The site on this Hpt domain-containing protein from Arthrobacter poses a mixed chemical problem. Its helices present leucine, phenylalanine and methionine beside serines and charged groups, so a binder must cover nonpolar surface without stranding polar atoms. Here an 85-residue minibinder is varied, and each candidate is built from and compared with the current lead. All structures and binding outcomes are computational predictions, unsupported by affinity measurements.

Target sequence: MTRRCPPLMSLGQLHDLEDSLGGETEACKGFVSNFVDMWTGRFQRLSTAIRTEDLDGAMDAALSLCAASHMVGAKRLEQCAEELIGMLRTGCLQQASMALPSMGRCGRETVHRLVEDYVMRA

Starting binder: MEKIKKEFKKLKKKFNVDKESLQAVARYLKKHPDVPGEALIELLIYLVSKKNKFTDEQTEQFHIELRKIFKNLDDFKIILKEILK

Initially, the binder's second helix and following loop face target residues D16 to S20, while its third helix covers target L21, F31 and M71 and reaches target R42.

The first candidate changes E to Q at position 42 and F to M at position 54, and is predicted to bind better. In the third helix, E42 forms a salt bridge with target R42 and a hydrogen bond with S64. Q42 hydrogen-bonds to both, adds the S64 backbone and touches A68, so a neutral amide may fit better. Loop position 54 makes no lasting contact either way. Both changes enter the lead.

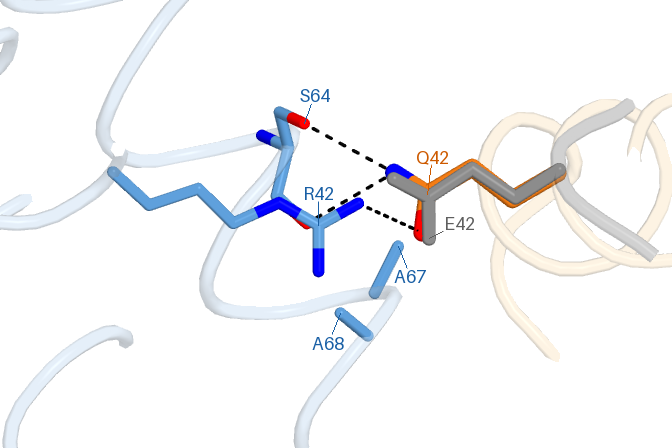
E to Q at position 42 beside target R42, S64, A67 and A68, with the old side chain gray, the new orange and target residues blue. Each close-up shows one of several predicted models, with close polar atoms joined by dashes; the text follows the consensus of the predictions, so the two can differ.

Changing R to Y at position 27 and E to V at position 38 is predicted to be damaging. Binder R27, in the second helix, hydrogen-bonds to the target's S20 backbone, whereas tyrosine only rests against S20. V38 touches target A67 as glutamate does. Binder Q42 also trades its bond to target R42 for one to the A68 backbone, and binder Y46 loses a backbone bond. Poorer hydrogen bonding may be the cost.

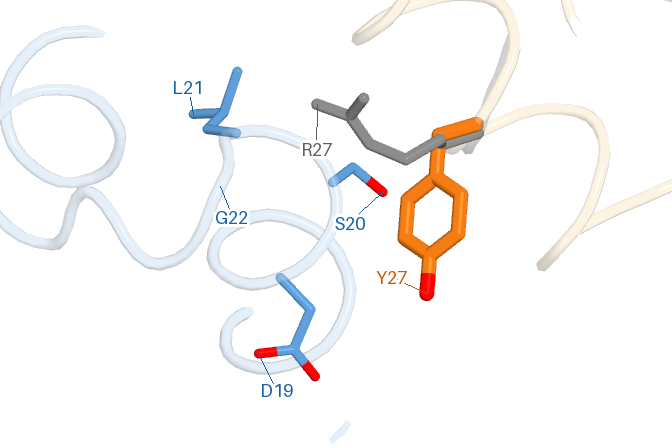
R to Y at position 27, near target D19, S20, L21 and G22.

With Y to F at position 28 and A to P at position 39, the candidate is far less likely to bind, by the model. No reliable pose emerges. In the lead, Y28 lies against target L17, S20 and M71, and A39 against A67 and M71. Phenylalanine removes a hydroxyl and proline may disturb the third helix, but their effects cannot be separated.

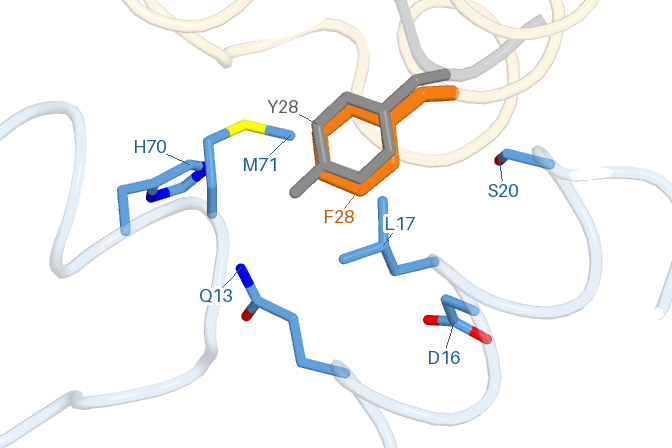
Y to F at position 28, near target L17, S20 and M71.

A to S at position 24 with L to F at position 47 is predicted to bind worse. The binder's placement becomes uncertain. Its A24 only grazes target S20 and L21, and its L47 meets L21, so added polarity or bulk may suit this leucine poorly.

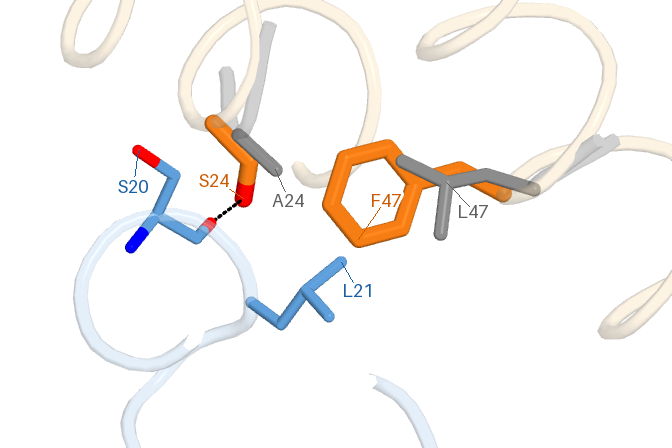
L to F at position 47 and A to S at position 24, beside target S20 and L21.

The next candidate combines K to R at position 31, V to A at position 35 and L to I at position 43, and is predicted to bind much worse. These conservative changes leave no dependable complex. They affect binder K31's salt bridge with target D19, V35's contact with H70, and L43's packing against L17, F31 and M71. Isoleucine branches closer to the backbone and may fit that patch badly.

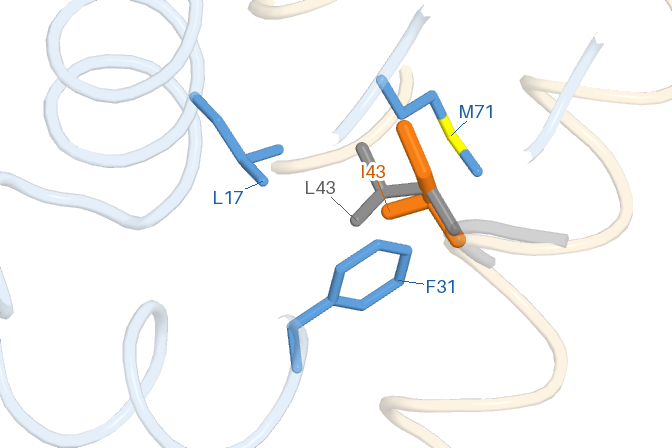
L to I at position 43, among target L17, F31 and M71.

R to A at position 27, Y to E at position 28 and Y to L at position 46 are together predicted to be severely damaging. The model cannot place this binder convincingly. In the lead, Y46 covers target G30, F31 and N34 and bonds to the backbone there. Losing both rings and the arginine that reaches target S20 plausibly removes too much interface.

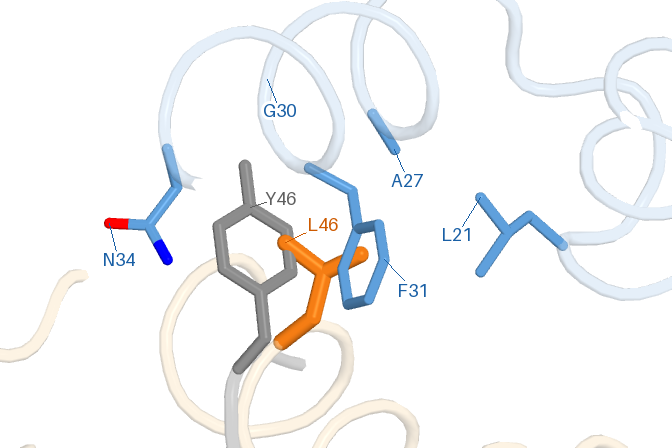
Y to L at position 46, near target G30, F31 and N34.

Changing A to T at position 39 and Q to Y at position 42 makes binding less likely, by the model. T39 keeps alanine's contacts. Y42 gains packing against target F31 and M71 and still bonds to R42, but abandons S64. Binder P36 and E38 lose contact with target H70 and A67, suggesting that the extra bulk displaces neighbors.

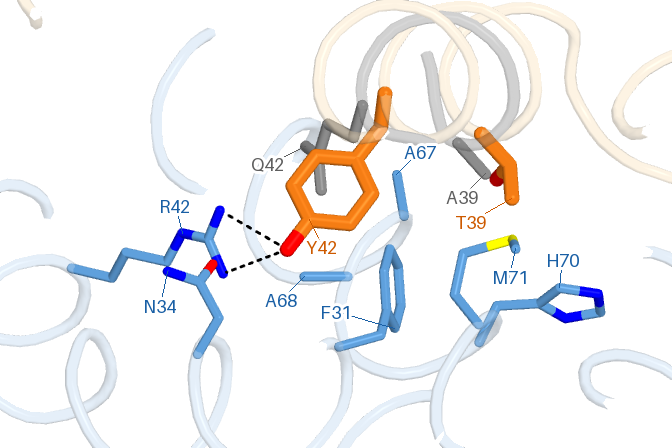
Q to Y at position 42 and A to T at position 39, near target F31, R42, A67 and M71.

A candidate with A to Y at position 24, K to L at position 31 and R to Q at position 67 is predicted to bind far worse. Its pose is unresolved. Binder K31 and the fourth helix's R67 pair with target D19 and D60 in the lead, and neutral replacements cannot form these salt bridges. Tyrosine may also crowd target S20 and L21.

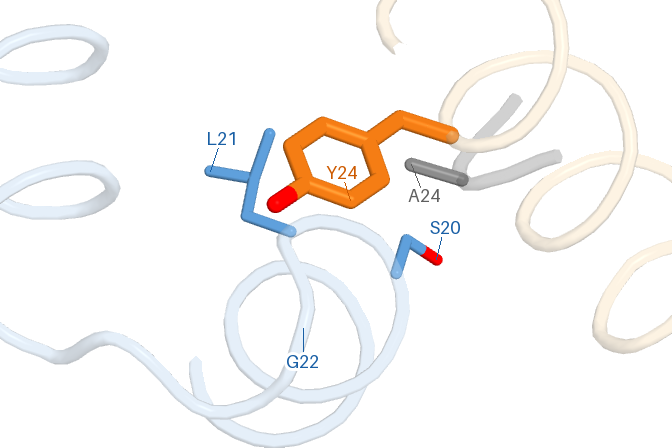
A to Y at position 24, beside target S20, L21 and G22.

A to E at position 39, paired with R to Y at position 67, is predicted to be highly damaging. No trustworthy structure results. The pair would put a carboxylate against the target's nonpolar A67 and M71 and remove the positive partner of its D60, either of which could be costly.

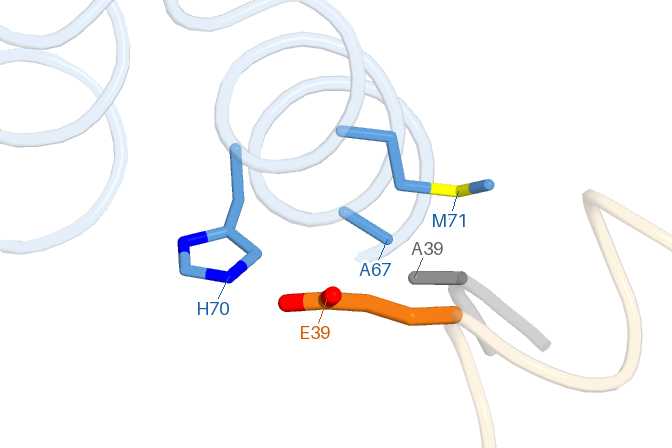
A to E at position 39, near target A67, H70 and M71.

With L to Y at position 43 and R to K at position 67, the binder is predicted to bind much better. Y43 retains leucine's contacts with target L17, F31 and M71, extends to L21 and hydrogen-bonds to S20. Binder Y28 gains a bond to target Q13, while K67 scarcely reaches D60. Fuller coverage of the nonpolar patch could help in this setting, though neither change is tested alone. This becomes the current lead.

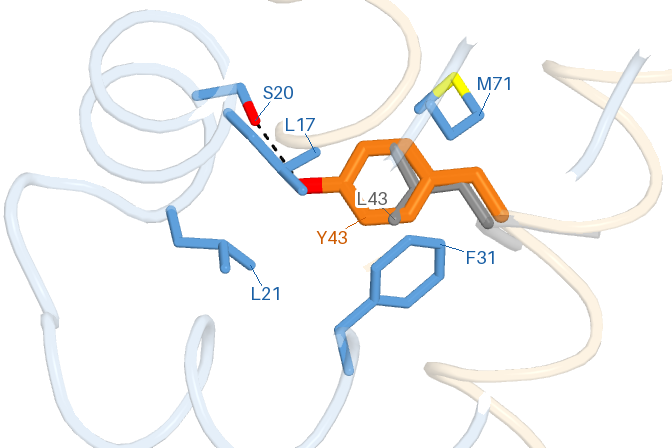
L to Y at position 43, among target L17, S20, L21, F31 and M71.

Changing Y to E at position 28 and Q to N at position 42 leaves the candidate much less likely to bind, by the model. It has no credible pose. Glutamate replaces a ring that packs against target L17 and M71 and now bonds to Q13 and H70. Asparagine may be too short to span target R42, S64 and A68.

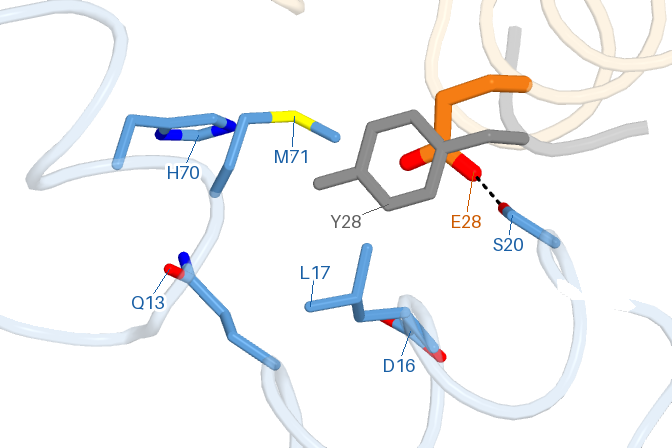
Y to E at position 28, near target Q13, L17, H70 and M71.

V to A at position 35 with Q to E at position 42 is predicted to bind considerably worse. In the loop, A35 nearly loses valine's contact with target H70. E42 restores the salt bridge with target R42 but forfeits bonds to the S64 and A68 backbones. A likely reason is that glutamate, unlike glutamine, has no side-chain donor for backbone carbonyls.

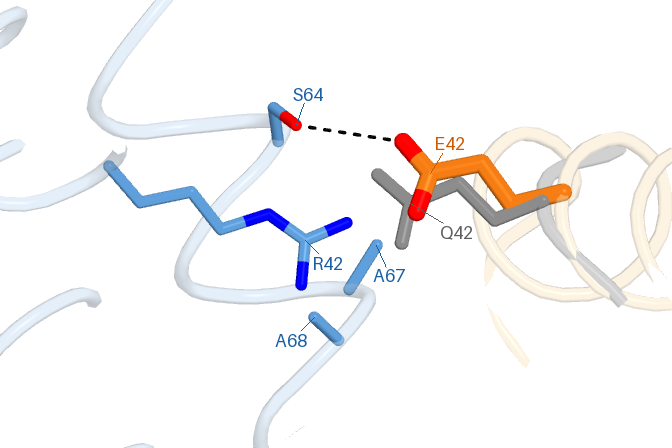
Q to E at position 42, beside target R42, S64, A67 and A68.

The combination of A to R at position 24 and H to F at position 32 is predicted to be strongly damaging. The model finds no convincing arrangement. Phenylalanine cannot reproduce the hydrogen bond from the binder's loop residue H32 to target D16, and arginine may be too large beside target S20 and L21.

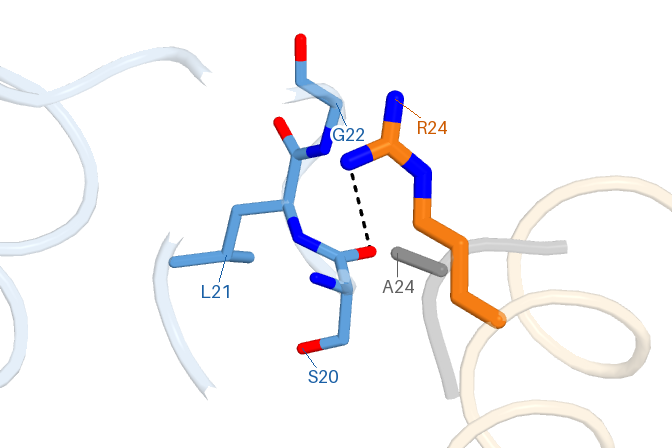
A to R at position 24, beside target S20, L21 and G22.

Changing Q to E at position 42 and Y to L at position 43 gives a candidate predicted to bind far worse. E42 again loses the backbone bonds, and L43 gives up target L21 and S20. Binder V35 and P36 also leave target H70. The recurrence casts suspicion on glutamate without isolating it.

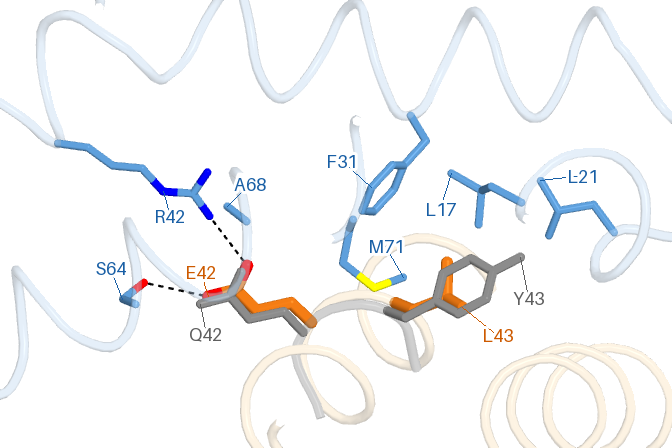
Y to L at position 43 and Q to E at position 42, near target L21, F31, R42 and S64.

Y to H at position 28, A to G at position 39 and Y to L at position 43 are jointly predicted to be advantageous. H28 keeps the packing against target L17, S20 and M71, exchanging bonds to Q13 and H70 for one to S20, which L43 no longer supplies. G39 hardly meets the target, but binder A24, V35 and P36 gain contacts with target L21, M71 and A67, respectively. Smaller residues may let the surfaces settle closer, and tyrosine at 43 is dispensable in this combination. All three are carried forward.

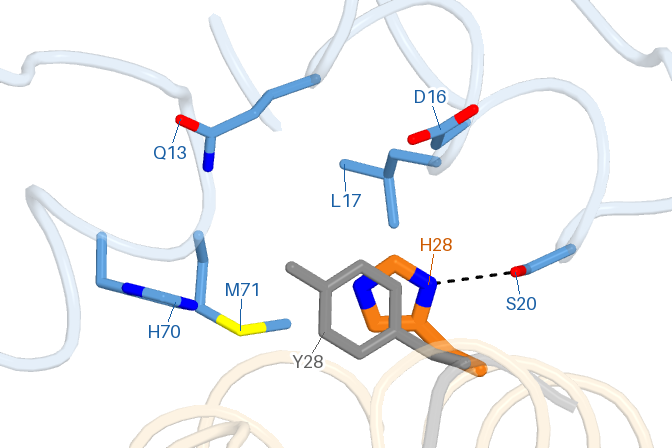
Y to H at position 28, near target L17, S20 and M71.

With A to H at position 24, E to D at position 38 and G to A at position 39, binding is far less likely, by the model. H24 adds a bond to the target's S20 backbone, D38 still touches A67, and A39 regains A67 and M71. However, binder K31 and H32 lose contacts with target D16, and V35 leaves M71. Local gains may come at the expense of the overall fit.

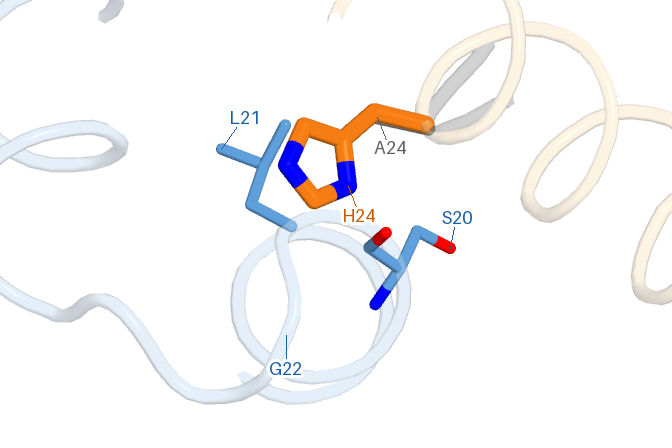
A to H at position 24, beside target S20, L21 and G22.

V to R at position 35, E to G at position 38 and G to A at position 39 are predicted to be very damaging. No pose is well supported. Arginine brings charge where valine meets target M71, and glycine removes the side chain touching target A67. Alanine at 39 occurs in earlier leads, so it is unlikely to explain the lost pose alone.

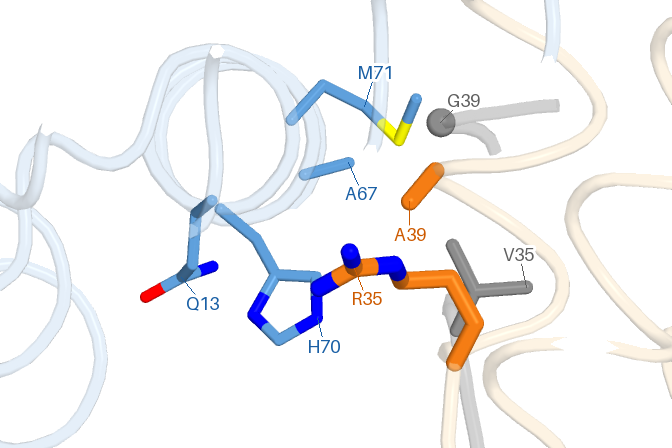
V to R at position 35 and G to A at position 39, near target A67, H70 and M71.

The best design overall is the lead carrying H28, G39, Q42, M54 and K67. Its interface is confidently modelled, and it is predicted to bind far better than the start.

Final binder: MEKIKKEFKKLKKKFNVDKESLQAVARHLKKHPDVPGEGLIQLLIYLVSKKNKMTDEQTEQFHIELKKIFKNLDDFKIILKEILK

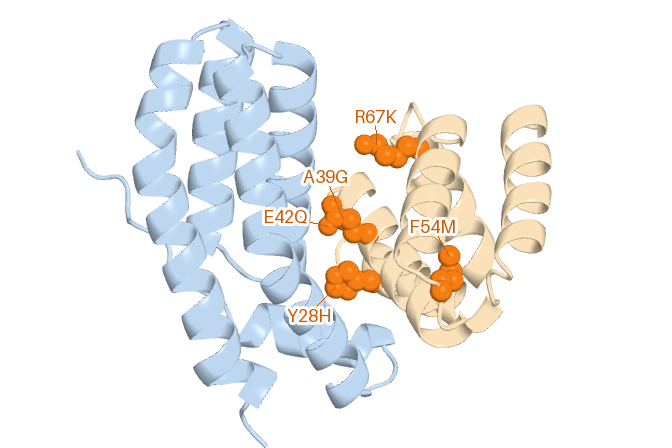
The final complex, with the target pale blue, the binder pale orange and side chains that differ from the start as orange spheres.

For this target, the predictions favor nonpolar cover of L17, L21, F31 and M71, supplied by binder V35, L43, Y46 and L47 and a hydrogen-bonding ring at 28. Tyrosine also suits position 43 when paired with Y28. Binder positions 24 and 39 appear to need small residues, and position 42 a glutamine that reaches target R42, S64 and the nearby backbone. Around this core, binder R27 bonds to target S20, K31 and H32 engage the acidic D16 and D19 edge, and K67 pairs with D60 in the final model. Bulk at 24 or 39, acids at 28, 39 or 42, and loss of the positive charges are best avoided, although every candidate combines changes and so no single preference is established independently.